Scientist: The target is a DUF3553 domain-containing protein from a Deltaproteobacteria bacterium.

Target sequence: MKRRPSGTWAPLPPPRYQAWEEASRGADLSQPLPYRPGDSYQVGQVIEHPRFGVGIVQGRKGHVLYVVFPDDTRRLVTGREK

Starting antibody Fv: VH: EVQLVQSGPELKKPGASVKVSCKASGYTFLLFTINWVRQAPGQGLEWMGWILARTGETTYADDFKGRFVFSLDTSVSTAYLQISSLKAEDTAVYYCERNVSKNNWGQGTLVTVSS VL: DIQVTQSPSSLSASVGDRVTITCITSTDYYIKLNWYQQKPGKVPKLLISGISTLRPGVPSRFSGSGSGTDFTLTISSLQPEDVATYYCLQDPPEILTFGQGTKVEIK

Predicted complex (target, then binder):
Amino acid sequence: MKRRPSGTWAPLPPPRYQAWEEASRGADLSQPLPYRPGDSYQVGQVIEHPRFGVGIVQGRKGHVLYVVFPDDTRRLVTGREK
Amino acid sequence: EVQLVQSGPELKKPGASVKVSCKASGYTFLLFTINWVRQAPGQGLEWMGWILARTGETTYADDFKGRFVFSLDTSVSTAYLQISSLKAEDTAVYYCERNVSKNNWGQGTLVTVSS
Amino acid sequence: DIQVTQSPSSLSASVGDRVTITCITSTDYYIKLNWYQQKPGKVPKLLISGISTLRPGVPSRFSGSGSGTDFTLTISSLQPEDVATYYCLQDPPEILTFGQGTKVEIK
């Protein structure tokens, strides 16, 4: 949570993750990076998961990677950020 | 409308092979996996594994590593389950399905293995 | 190795009773958990996805809840058409695991 300048508490807005249709618009899906649980990824990278296929990285927090796929949004294991 | 239409029932003897087909329509076949699920008579549902249509990459549950082989013919949007060296315990209904969080199941294929 | 323990294996209840079915998973890693209804000779029907999301067309007497490793399907007022076998599905990204099933009957 982030304290407002006036001294009142307000929760930070939740992270906004794009739905597949929005995230894939304008994305180059032709050369996805292989997804591996020990690897690290950046927001906007296009990956290929052995179950879910082509997905687009939406965010990360610690060892959790948030990826949107055509039918699903998943939390996946990722390596540490450098 | 997403549809998965499976091949008809099979009656086989022990030691034979069977190939069950699952023809998909109403969606972009290459974007998704096909899961295979087994249900023996009077028993529960068992996840067998999946195949990713885009790459042909397979994942098998531990109990299904060996005699069970998933494959594809992407030109006709069809997934296959092949079972070799059939045993009586392979008698079951075999389902294909696309996405466990959506209601996209094939109608099931009964495979009966008896002497 | 991931395990799902579903209980009870069977139950009998009267029309109007509250029915509770439980699944306990062997891992507390962030997962999706689905609930299915299956009537004899029919394909499984998805009732609830993602722990608590009621699927379109499913009666509101069905609800799902839970967190960590303990998950529950509740039928608030059992109806005759709810006679079926119910399955949970643990859905982490790497594998899928069905519970053993719960057969629900009317007394």

The complexes are computer models, so every structure and binding outcome is predicted rather than measured.

The first candidate is VH R54P, numbering sequentially along each chain. The arginine forms a salt bridge with target E48 and rests against target V54. What does proline do?

Colleague: The modelled interaction gets much weaker, and no reliable pose emerges. Proline cannot pair with the acid and may also distort CDR-H2. The starting design remains the incumbent.

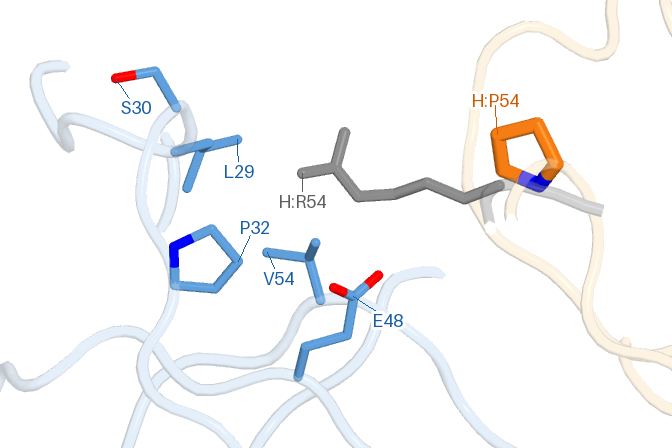
VH R54P is shown near target E48 and V54, with the old side chain gray, the new one orange and target residues blue. Dashes in these pictures mark polar contacts in a single prediction; some don't hold up in repeat predictions, and the text doesn't count them.

Scientist: In CDR-L1, VL Y30 lies against target R75. How does Y30L fare?

Colleague: It comes out ahead in the prediction and becomes the incumbent. Leucine touches target V64, R75, L76 and V77, and VL P93 gains a backbone hydrogen bond to target R51. The smaller aliphatic side chain probably fits this largely nonpolar strand surface better.

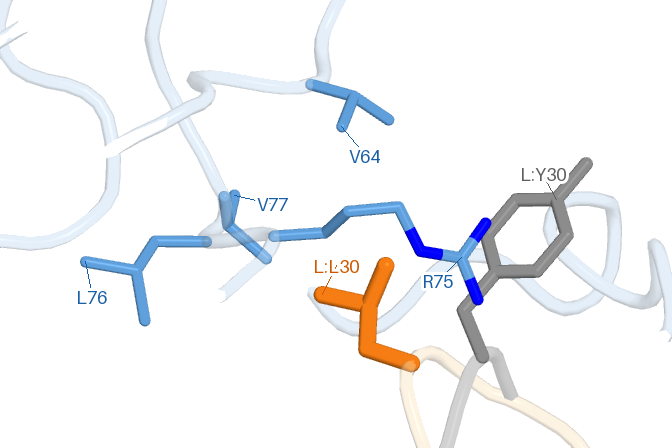
VL Y30L is shown with target V64, R75, L76 and V77.

Scientist: VL P92, in CDR-L3, hydrogen-bonds through its backbone to target R51. What about P92K?

Colleague: That replacement is predicted to boost binding, and it is carried forward. The backbone bond persists and lysine adds no contact, so the contacts don't explain the gain. Perhaps the loop settles better without proline's constraint.

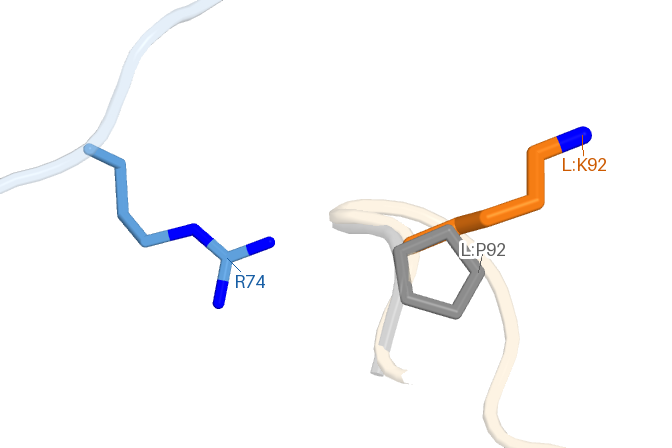
VL P92K appears beside target R74.

Scientist: Next is VH W50D+R54Y with VL L30W+P93S. On the target, VH W50 touches R51, VH R54 pairs with E48, VL L30 covers the patch around V64, and VL P93 meets R51, F52 and L76. What happens?

Colleague: This candidate falls far behind in the prediction, without a dependable pose. Lost packing, a lost salt bridge or tryptophan's bulk could each contribute, but their effects can't be separated.

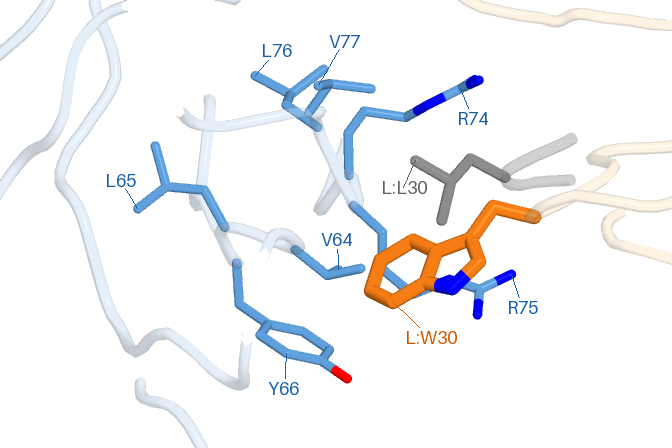
VL L30W is shown among target V64, R75, L76 and V77.

Scientist: VL K92 has that backbone bond to target R51. What does K92G do?

Colleague: Predicted binding drops sharply. The bond survives, but VL P93 loses target L76 and VH E57 loses target P50. Glycine may leave the loop too loose, where proline perhaps held it too stiffly.

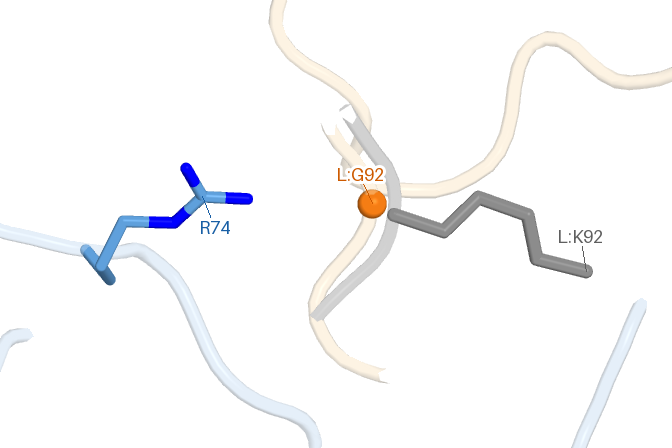
VL K92G appears beside target R74.

Scientist: VH F32, in CDR-H1, sits against target P70 and D71. And F32K?

Colleague: The modelled interaction gets weaker. Lysine makes a salt bridge with target D71 but gives up P70, and CDR-H2 loses some packing too. The new charge pair apparently doesn't repay the loss of the ring.

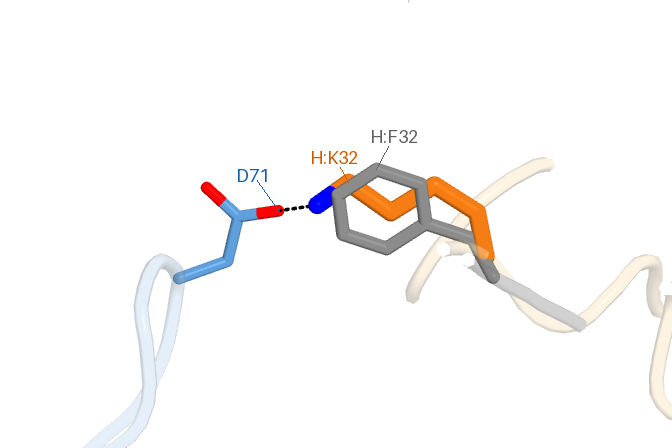
VH F32K is shown with target D71.

Scientist: Consider VH W50E+L52K with VL L30W+K32H. VH W50 touches target R51, and VH L52 target P50 and G53. VL L30 covers its strand patch, while VL K32 pairs with target D72 and contacts T73 and R74. How does that compare?

Colleague: It is predicted to diminish binding greatly, and its placement is uncertain. Charging two hydrophobic positions while removing a salt bridge is plausibly costly. Both candidates containing VL L30W fare badly, but neither isolates it.

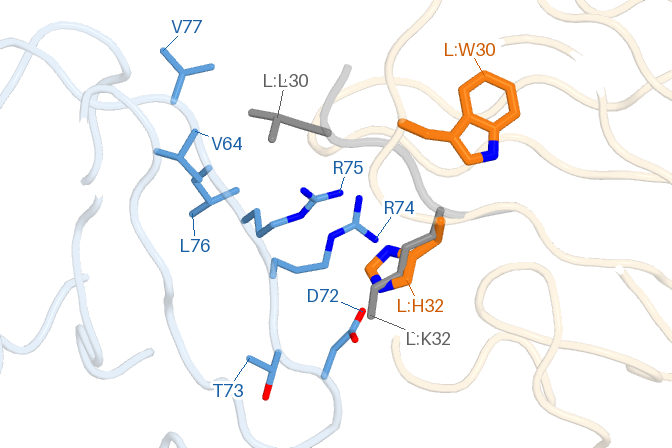
VL L30W+K32H is shown with target V64 and D72 through V77.

Scientist: What of VH F32L+E57D with VL D91Y+P93T? VH F32 touches target P70 and D71, and VH E57 target P50. VL D91 pairs with target R51 and R74, and VL P93 meets target R51, F52 and L76.

Colleague: The prediction puts it far behind, with no trustworthy pose to inspect. Removing the acid between two target arginines is a likely cost, though the other replacements may share the blame.

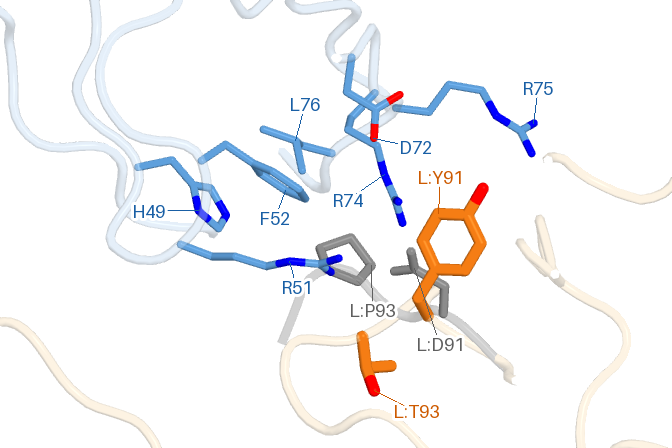
VL D91Y+P93T is shown near target R51, F52, R74 and L76.

Scientist: VH T33S+L52Y+N99D+V100G spans all three heavy-chain CDRs. VH T33 touches target R51, VH L52 meets target P50 and G53, VH N99 hydrogen-bonds to target D71, and VH V100 only grazes target R51. What is the result?

Colleague: The modelled interaction gets stronger, making this the incumbent. VH S33 hydrogen-bonds to the backbone of target R51, while VH D99 forms a salt bridge with that arginine and VL L96 now touches it. VH Y52 keeps leucine's contacts and adds a hydrogen bond to target E48, and VH G100 just brushes target D71. Better polar pairing probably helps, but no single replacement can take the credit.

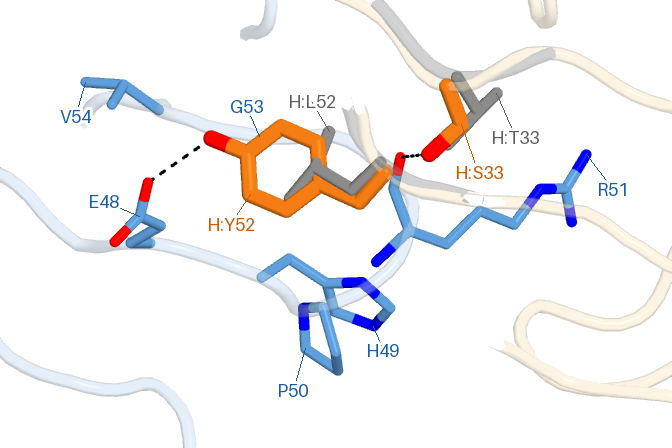
VH T33S+L52Y is shown with target E48, P50, R51 and G53.

Scientist: With VH S33 bonded to the backbone of target R51, what does S33I do?

Colleague: It comes out far behind in the prediction. Isoleucine touches target R51 without the hydrogen bond, and VL D91 and P93 lose their backbone bonds to the target. Serine and threonine are both smaller and carry a hydroxyl, suggesting a tight, polar site.

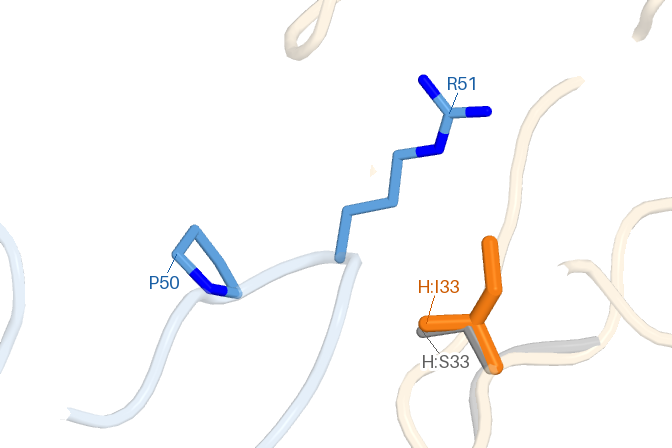
VH S33I appears beside target P50 and R51.

Scientist: VL R55, in CDR-L2, has no lasting contact with the target. What about R55K?

Colleague: Predicted binding is essentially unchanged, so the incumbent stays. Lysine makes no consistent contact either, and keeping the charge away from the interface probably matters little.

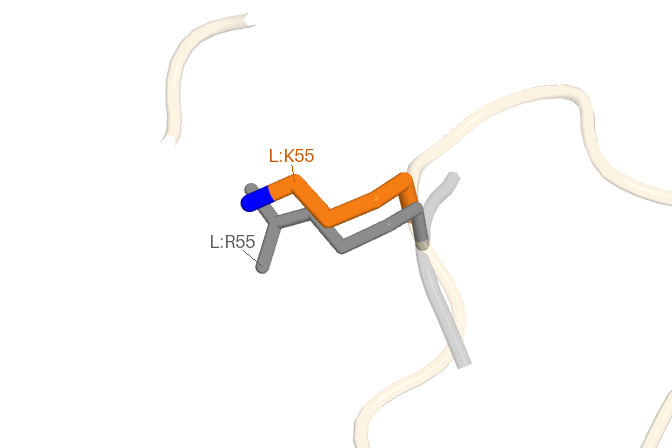
VL R55K is shown with no target residue close enough to draw.

Scientist: In CDR-H3, VH K102 leans on target D71. How does K102S do?

Colleague: It comes out about level in the prediction and isn't kept. Serine hydrogen-bonds to target D71, and neighbouring VH S101 adds backbone bonds there. These may merely offset losing a positive charge near the acid.

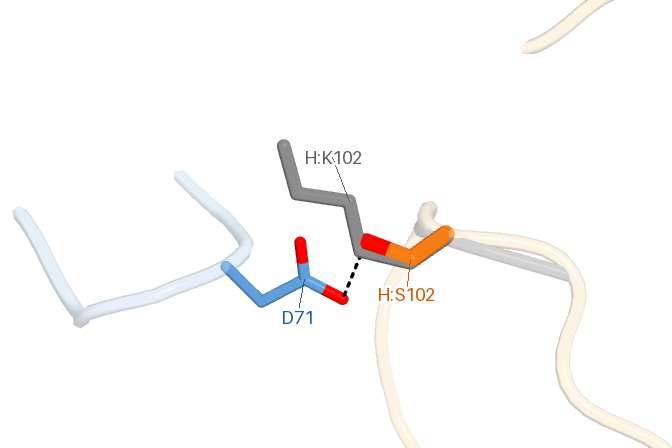
VH K102S is shown with target D71.

Scientist: Now take VH R54L+E57P with VL Y29L+K92N. VH R54 pairs with target E48, VH E57 touches target P50, VL Y29 skims target V64 and V77, and VL K92 bonds to target R51. Where does it land?

Colleague: The modelled interaction gets much weaker. VH P57 and VL N92 preserve the old contacts, VL L29 has no stable partner, and VH L54 scarcely reaches target E48. The missing salt bridge is a reasonable suspect, since every candidate replacing VH R54 fares poorly, but it isn't isolated here.

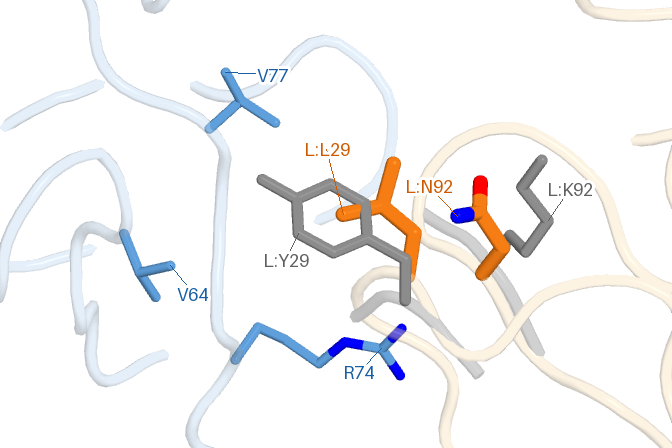
VL Y29L+K92N is shown with target V64, R74 and V77.

Scientist: VH E57K reverses a charge in CDR-H2, where the glutamate rests on target P50. What follows?

Colleague: Modelled binding hardly moves, and the incumbent stands. Lysine still touches target P50, although a few VL contacts drop out. That contact seems indifferent to charge.

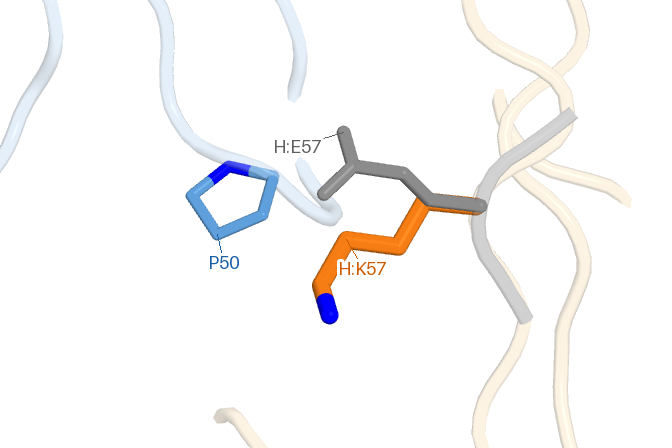
VH E57K appears beside target P50.

Scientist: VL L96, in CDR-L3, lies against target R51. And L96N?

Colleague: The prediction is roughly a tie, so leucine stays. Asparagine hydrogen-bonds to target R51, and VH S101 gains a bond to target D72. Trading packing for polar contacts appears to be an even exchange here.

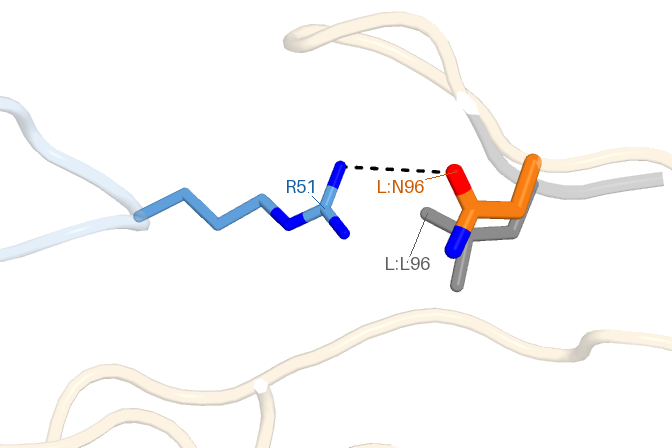
VL L96N is shown with target R51.

Scientist: VL D91 forms salt bridges with target R51 and R74, plus a backbone bond to the latter. What does D91E do?

Colleague: It is predicted to diminish binding. Both salt bridges remain, but the backbone bond goes, VL K32 loses its bond to target T73 and its packing against R74, and VL P93 loses target L76. The longer acid probably nudges its neighbours out of place.

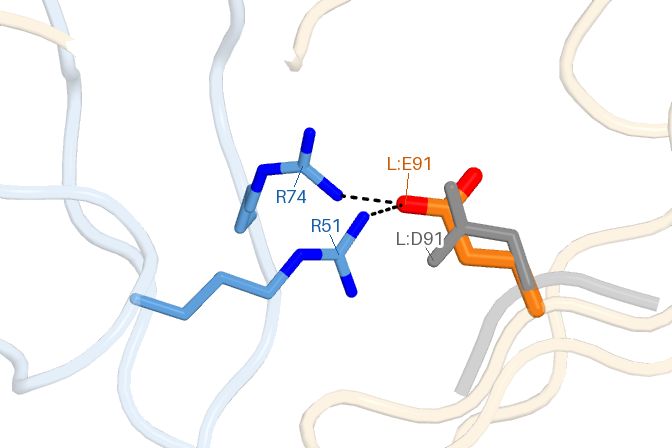
VL D91E is shown with target R51 and R74.

Scientist: Which design is best overall?

Colleague: The one carrying VH T33S+L52Y+N99D+V100G and VL Y30L+P92K. It comes out far ahead of the start in the prediction, with a confidently modelled interface.

Its sequence: VH: EVQLVQSGPELKKPGASVKVSCKASGYTFLLFSINWVRQAPGQGLEWMGWIYARTGETTYADDFKGRFVFSLDTSVSTAYLQISSLKAEDTAVYYCERDGSKNNWGQGTLVTVSS VL: DIQVTQSPSSLSASVGDRVTITCITSTDYLIKLNWYQQKPGKVPKLLISGISTLRPGVPSRFSGSGSGTDFTLTISSLQPEDVATYYCLQDKPEILTFGQGTKVEIK

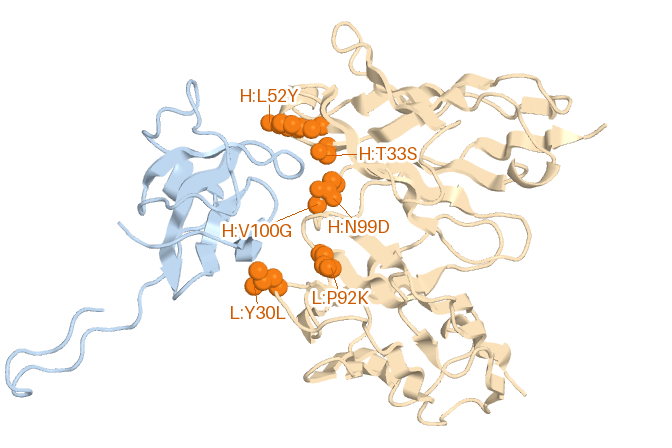
The whole complex shows the target in pale blue and the binder in pale orange, with side chains changed from the start as orange spheres.

Scientist: So what does this target want from a binder?

Colleague: The predictions favor surrounding target R51 with aspartates at VL 91 and VH 99, tryptophan at VH 50 and a small hydroxyl side chain at VH 33. They favor arginine at VH 54 and tyrosine at VH 52 facing target E48, though the gains at VH 33, 52 and 99 come as a group. Basic VH R98 and VL K32 pair with target D71 and D72 respectively.

For packing, they favor leucine at VL 30, phenylalanine at VH 32 and proline at VL 93, with lysine preferred at VL 92. VH 57, VH 102, VL 55 and VL 96 each tolerate the single replacement tried.

They disfavor proline at VH 54, glycine at VL 92, hydrophobic bulk at VH 33, lysine at VH 32 and a longer acid at VL 91. An added hydrogen bond or salt bridge brings no predicted gain by default, as the surrounding fit has to hold too.